The binder covers a largely hydrophobic pocket and its surrounding loops on the outer membrane lipoprotein Blc of a Gammaproteobacteria bacterium. It is a 67-residue minibinder that meets this surface with an N-terminal loop and a helical body.

Target sequence: MFLTGGCTNMEKPLATVDHVDLPRFMGDWFVIAGIPTFVERNALAPIENYTLESDGTVSTLFSYQKSNSPSSAGQLSSTGFIDDPSSNAVWGMQFIWPIKADYRIFYLNNDYSITMIGRNKRDYLWIMARHYPLPESQLAELIKRAEEVGYDISKIQLYSWQQEADISPRSASNAP

Starting binder: PIFLLDFDDDDEDSIAKLEKALESEERARADGTIVDDISEDLLEVILEFARFRNNESLAEIAERLLQ

This is the structural model for those sequences.
């Protein structure tokens, strides 16, 4: 009689980029499209800001509007821990100690203007860029990349941006 | 990105971990051993989530921490 209780069902890890220059990755990222978490599903004009701290952690600030009212803005902070220092592409994101959530950089273009963040589960997805909007053909290519790594692209939504003044890129401390 | 919670109905362990984290924060505040490191904005999001899931236990903890 074989014991079957020791089998584990491991998801195939999401392959990441080989290496991220963390100072170049910092600063503001416009969240263009993705598969949203509960908080993000109704977020307007979402911006993710990263700051590299002297202890090697990444301070994150997610800023968004809750509706068409600018006075309904929200901000959430977290700490990104670099779990794989050889690549810098696998982070643990902590909003509440001791919970660390999976964060994997699986696409980053050569000039650090476009990135895609995913998770081993392929549950949530973020397509982020330094500039808004992205050309439709480029966005379609990014969506195809997500499908190739196992995402259900029917769940991808594009985020809305209320005013052009609100979409001006912000200076990053280490932006190229 | 905000990685607050899995919305997968099969991930009860994630919700249980969140409840434990909030209970730990509540005990730390009562003991005076920790400065509040859970923001009001985050607690409001957790409360909204708990109400969306009809999780009264989680909602009650979040409400107490917001007081």
């Amino acid at each position: 009689m074989f014991l079957t209780g020791g089998c584990t069902n491991m998801e195939k890890p999401l392959a990441t980029v080989d290496h991220v220059d963390l100072p170049r990755f910092m600063g503001d990222w416009f969240v263009i499209a993705g598969i949203p978490t509960f908080v993000e599903r109704n977020a307007l004009a979402p911006i993710e800001n990263y700051t590299l701290e002297s202890d090697g952690t990444v301070s994150t600030l997610f800023s968004y509007q809750k509706s068409n009212s600018p006075s309904s803005a929200g901000q959430l902070s977290s700490t990104g821990f670099i779990d794989d220092p050889s690549s810098n592409a696998v982070w643990g994101m902590q909003f509440i100690w001791p919970i660390k959530a999976d964060y994997r950089i699986f696409y980053l273009n050569n000039d650090y203007s476009i990135t895609m963040i995913g998770r081993n589960k392929r549950d949530y997805l973020w397509i982020m860029a330094r500039h808004y909007p992205l050309p439709e053909s480029q966005l379609a290519e990014l969506i195809k990349r997500a499908e190739e790594v196992g995402y259900d692209i029917s769940k991808i939504q594009l985020y809305s941006w209320q005013q052009e003044a609100d979409i001006s890129p912000r200076s990053a401390s280490n932006a190229p | 990105p905000i990685f607050l919670l899995d919305f997968d109905d099969d991930d009860e362990d994630s919700i249980a971990k969140l409840e434990k984290a909030l209970e730990s924060e509540e005990r730390a505040r009562a003991d005076g051993t920790i400065v509040d490191d859970i923001s009001e904005d985050l607690l409001e999001v957790i409360l909204e989530f708990a109400r969306f899931r009809n999780n009264e236990s989680l909602a009650e903890i979040a409400e107490r921490l917001l007081q």

All structures and binding effects here are computed, not measured. Each mutant is built on the best design so far and compared with it, and every swap is in the binder.

Binder Ala21, in the first helix, only grazes target Ile96, Trp97 and Ile99. Is p.Ala21Phe a predicted gain, loss or neutral change for binding?

Result: A predicted loss. The new ring rests on target Ile96, but the binder shifts, and its Ile2 loses a backbone hydrogen bond to target Thr37 and contact with Val39 and Phe62. The added bulk may unseat the N-terminus.

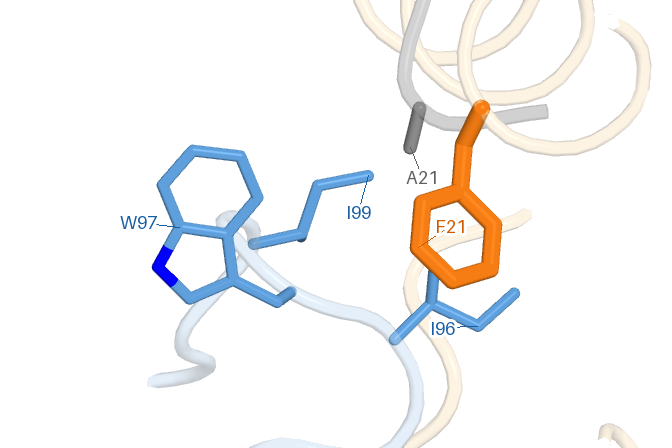
The p.Ala21Phe swap near target Ile96, Trp97 and Ile99, with the old side chain gray, the new one orange and target residues blue. The close-ups each come from a single predicted structure, whose polar contacts are dashed; a bond that most other predictions lack is treated as absent in the text.

Binder Phe7, in the N-terminal loop, brushes target Tyr124. What happens to predicted affinity with p.Phe7Asn?

Result: Predicted affinity rises, and the swap is kept. Asn7 hydrogen-bonds to target Lys121, whose salt bridge passes from binder Asp6 to Asp8. A small polar residue probably suits this charged edge better than an underused ring.

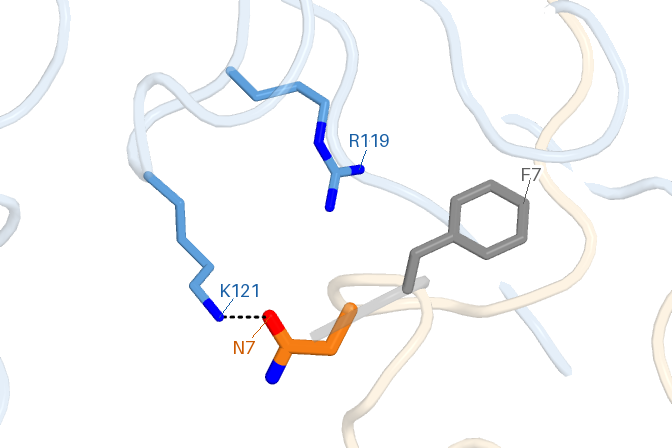
The p.Phe7Asn swap near target Arg119 and Lys121.

Binder Leu18, in the first helix, sits against target Ile99. Is the p.Leu18Met mutant predicted to be the better binder?

Result: No, predicted worse. Methionine only skims target Ile96 and Ile99, and binder Asp9 loses hydrogen bonds to target Phe38 and Tyr124. Branched leucine may fit here more snugly than a flexible chain.

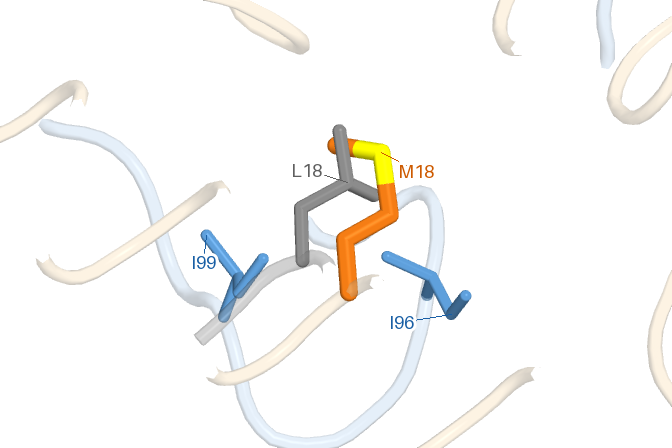
The p.Leu18Met swap near target Ile96 and Ile99.

Binder Asp8 forms a salt bridge with target Lys121 and touches Tyr124, close to the like-charged Asp123. Does p.Asp8Glu count as a predicted gain, loss or neutral change?

Result: A loss in predicted binding. Glu8 keeps the charge but not the salt bridge, and neighboring Asp9 loses hydrogen bonds to the target. Side-chain length seems to matter in this loop.

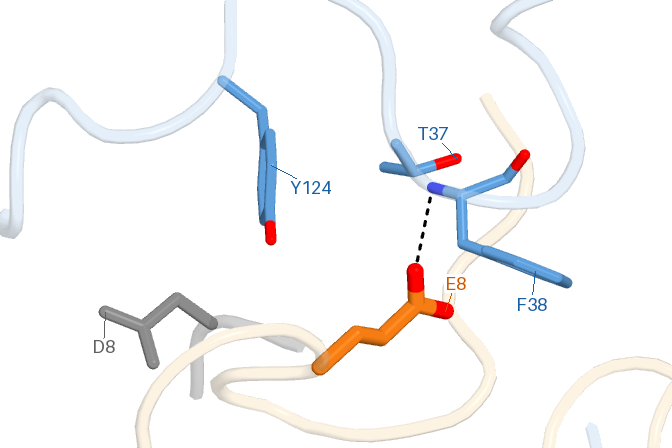
The p.Asp8Glu swap, shown with target Thr37, Phe38 and Tyr124.

Binder Asp36, in a loop before the second helix, has no lasting contact with the target. How does predicted affinity respond to p.Asp36Gln?

Result: Predicted affinity rises, and Gln36 is carried forward. It lies against target Trp97 and hydrogen-bonds to that residue's backbone. The longer, uncharged side chain likely reaches a partner that aspartate cannot.

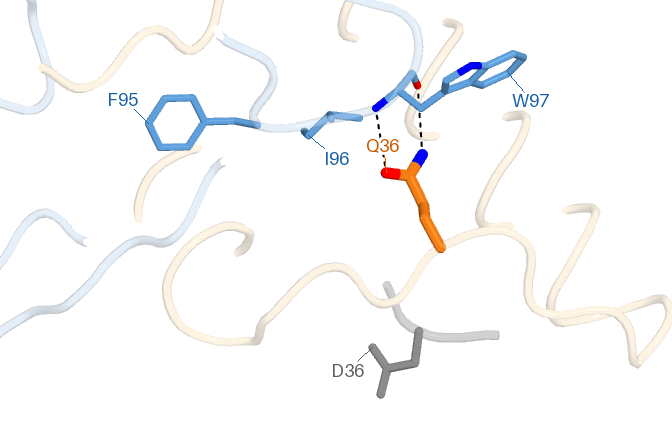
The p.Asp36Gln swap near target Phe95, Ile96 and Trp97.

Binder Asp6 touches target Ile99, while binder Glu48, in the second helix, contacts target Phe38 and forms a salt bridge with Arg41. Is p.Asp6Tyr + p.Glu48Asp predicted to bind better?

Result: No, predicted worse. Tyr6 hydrogen-bonds to target Arg119 and meets Tyr124, but binder Asn7 lets go of target Lys121. The shorter Asp48 keeps the Phe38 contact and loses the salt bridge. Either swap could be responsible.

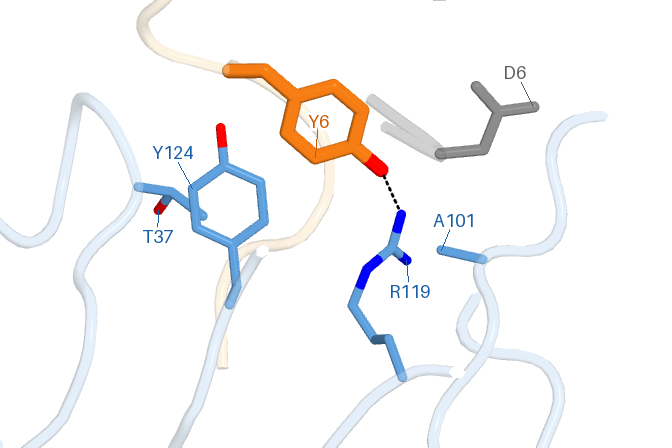
The p.Asp6Tyr swap, shown with target Thr37, Ala101, Arg119 and Tyr124.

Binder Leu42, in the second helix, nestles against target Leu76, Phe95 and Ile96. Would you label p.Leu42Val a predicted gain, loss or neutral change?

Result: A large predicted loss. Val42 still touches target Leu76 and Ile96 but no longer reaches Phe95, and several contacts in the binder's N-terminal loop disappear. Valine probably underfills this hydrophobic patch, and it is also less suited to a helix.

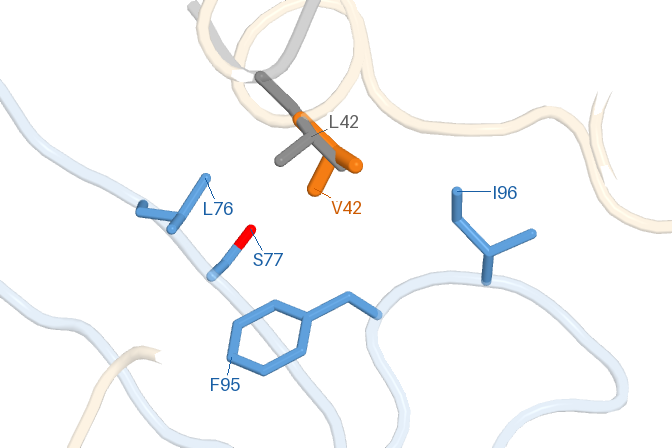
The p.Leu42Val swap near target Leu76, Phe95 and Ile96.

Binder Pro1 tucks against target Glu48, Tyr103 and Trp126. What happens to predicted affinity when p.Pro1Gly is introduced?

Result: Predicted affinity falls. Gly1 makes a backbone hydrogen bond to target Glu48, but the aromatic contacts vanish and the binder shifts. Proline's compact, rigid ring likely helps seat the chain end.

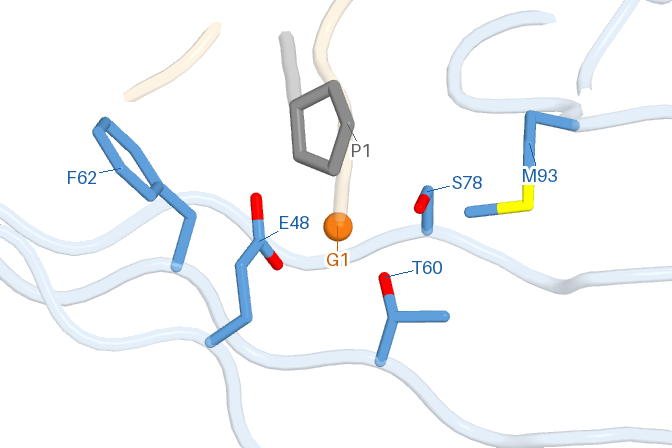
The p.Pro1Gly swap, shown with target Glu48, Phe62 and Met93.

Binder Lys17, in the first helix, makes only glancing contact with target Ile99. Is the p.Lys17Tyr mutant predicted to be the better binder?

Result: No, predicted worse. Tyr17 lies against target Pro98 and Ile99, so the contacts alone do not explain the decline.

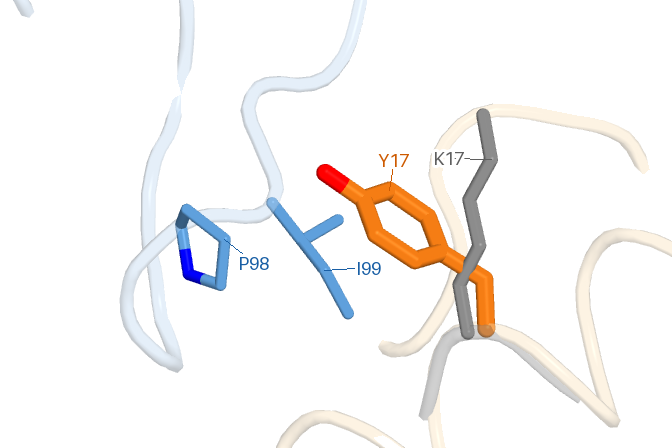
The p.Lys17Tyr swap near target Pro98 and Ile99.

Binder Pro1 still rests on target Glu48, Tyr103 and Trp126. Is p.Pro1Tyr a gain, a loss or neutral for predicted binding?

Result: A predicted loss. The binder shifts, and Tyr1 takes over the backbone hydrogen bonds to target Thr37 and Glu40 and the contacts with Phe62, Leu76 and Phe95 that belonged to binder Ile2. Ile2 moves toward target Met93, Ala101 and Tyr103. The large ring seems to push the chain into a less favorable register.

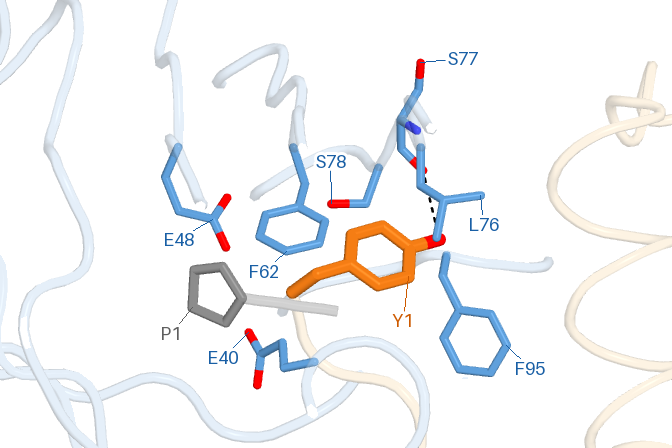
The p.Pro1Tyr swap near target Glu40, Phe62, Leu76 and Phe95.

Binder Asp6 has target Ile99 as its one steady partner. Which way does predicted affinity move with p.Asp6Ile?

Result: Predicted affinity falls. Ile6 gains a backbone hydrogen bond to target Arg119, but binder Asn7 and Asp8 both release target Lys121. Aspartate may help shape the loop so that its neighbors can bind.

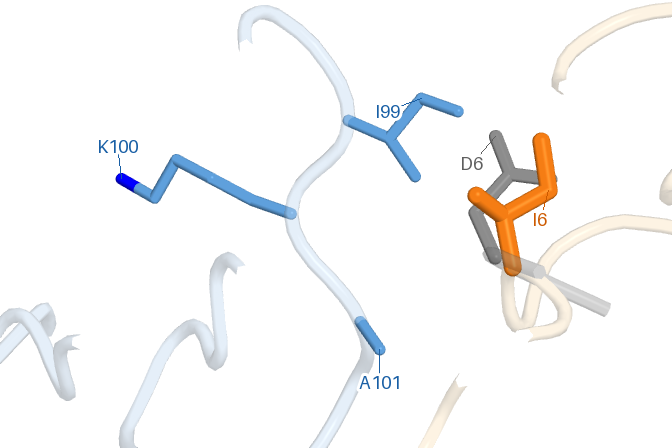
The p.Asp6Ile swap near target Ile99, Lys100 and Ala101.

Binder Asp8 pairs with target Lys121 and touches Tyr124, with Asp123 nearby. Is p.Asp8Ile predicted to improve binding?

Result: No, predicted far worse. Ile8 finds no stable partner, and binder Asn7 also loses its hydrogen bond to target Lys121. Together with the glutamate mutant, this suggests that the position needs both a negative charge and a short reach.

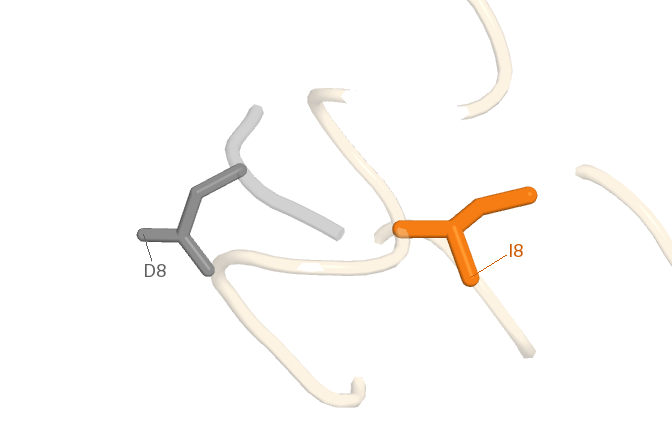
The p.Asp8Ile swap, with no target residue close enough to be drawn.

Binder Pro1 contacts target Glu48, Tyr103 and Trp126, and binder Asp9 hydrogen-bonds to target Tyr124 and the backbone of Phe38. Is p.Pro1Ala + p.Asp9Ser a predicted gain, loss or neutral change?

Result: A predicted loss. Ala1 touches target Glu40 instead, Ser9 makes no lasting contact, and binder Ile2 loses both backbone hydrogen bonds. Two anchoring points appear to weaken at once, so the cost cannot be assigned to either swap.

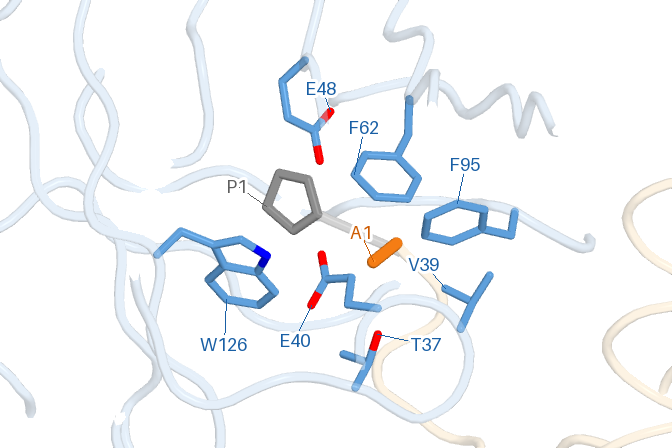
The p.Pro1Ala swap, shown with target Thr37, Glu40, Glu48 and Trp126.

Binder Ile2 hydrogen-bonds through its backbone to target Thr37 and Glu40 and sits among Val39, Phe62, Leu76 and Phe95. Binder Phe3 contacts target Met93, Phe95, Ala101, Arg119 and Trp126. What happens to predicted affinity with p.Ile2Val + p.Phe3Pro?

Result: Predicted affinity rises, and both swaps are kept. Val2 retains all of isoleucine's partners, and Pro3 gives up only Arg119. Binder Pro1 now reaches target Met128, binder Leu4 moves from target Val39 to Phe95, and binder Asn7 adds a backbone hydrogen bond to target Arg119. A slimmer, stiffer segment may fit the pocket better, though neither swap is tested alone.

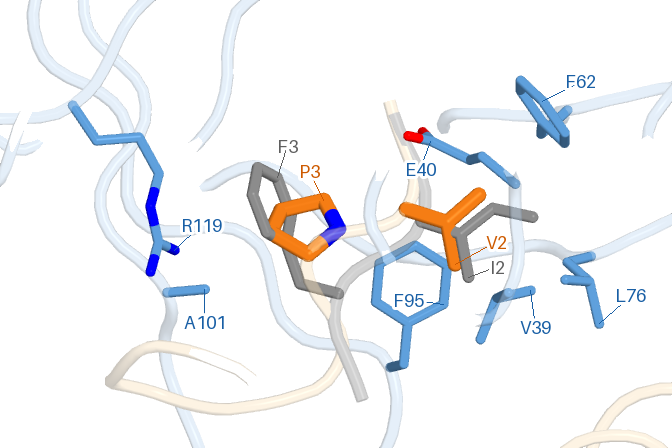
The p.Ile2Val + p.Phe3Pro swaps near target Val39, Phe62, Leu76, Phe95 and Ala101.

Binder Leu5 lightly brushes target Ile99, Ala101 and Arg119. Is the p.Leu5Phe mutant predicted to be the better binder?

Result: No, predicted worse. Phe5 meets target Phe38 and makes a backbone hydrogen bond to Tyr124, but binder Asp6 leaves target Ile99 and binder Asn7 loses its bond to target Arg119. The ring may rearrange the loop at a net cost.

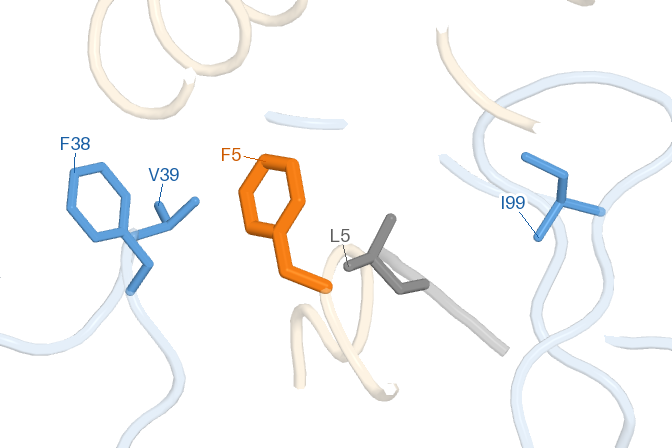
The p.Leu5Phe swap near target Phe38, Val39 and Ile99.

Binder Asp6 leans on target Ile99 in the best design so far. Would you call p.Asp6Leu a predicted gain, loss or neutral change?

Result: A predicted loss. Leu6 contacts target Tyr124 instead. Binder Asn7 gains a backbone hydrogen bond there but loses its bonds to target Arg119 and Lys121, and the salt bridge from binder Asp8 breaks. Every replacement of Asp6 coincides with a weaker hold on Lys121, which supports a loop-shaping role.

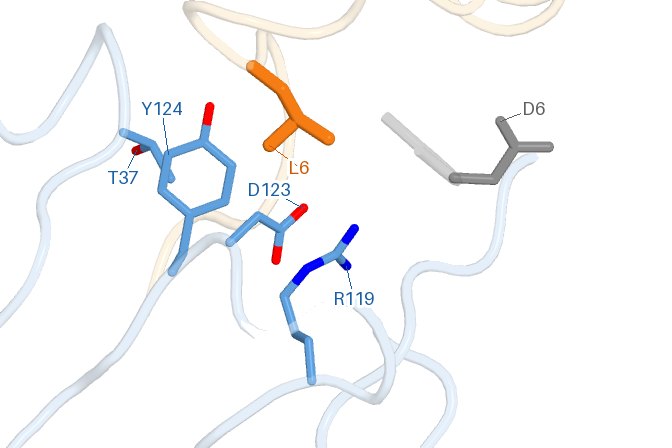
The p.Asp6Leu swap, shown with target Arg119, Asp123 and Tyr124.

The best design overall carries p.Ile2Val + p.Phe3Pro + p.Phe7Asn + p.Asp36Gln. It is predicted to bind far better than the starting design, and its interface is modelled with confidence.

Final binder: PVPLLDNDDDDEDSIAKLEKALESEERARADGTIVQDISEDLLEVILEFARFRNNESLAEIAERLLQ

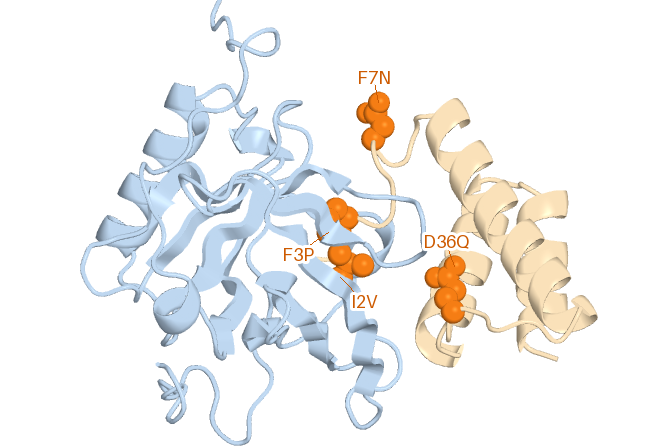
The final complex, with the target pale blue, the binder pale orange and the side chains that differ from the start as orange spheres.

For this target, the predictions favor a compact, nonpolar N-terminus. Binder Pro1, Val2 and Pro3 fit among target Phe62, Met93, Phe95, Tyr103 and Trp126, with the backbone of position 2 bonded to target Thr37 and Glu40. Next they favor short polar residues at binder positions 6 to 9: Asp6 apparently to shape the loop, Asn7 and Asp8 to hold target Lys121, and Asp9 to bond with target Phe38 and Tyr124.

In the binder's body, they favor leucine at 42 against target Leu76, Phe95 and Ile96, leucine at 18 against target Ile99, and glutamine at 36 for the backbone of target Trp97. Binder Val45, Phe49 and Phe52 cover target Val39 and Phe38, although these positions are untested.

The predictions argue most strongly against shortening binder Leu42 or making Asp8 hydrophobic. They also disfavor replacing Pro1, lengthening Asp8, putting bulky hydrophobic residues at 6, or adding aromatic rings at 5, 17 or 21, even where these make new contacts.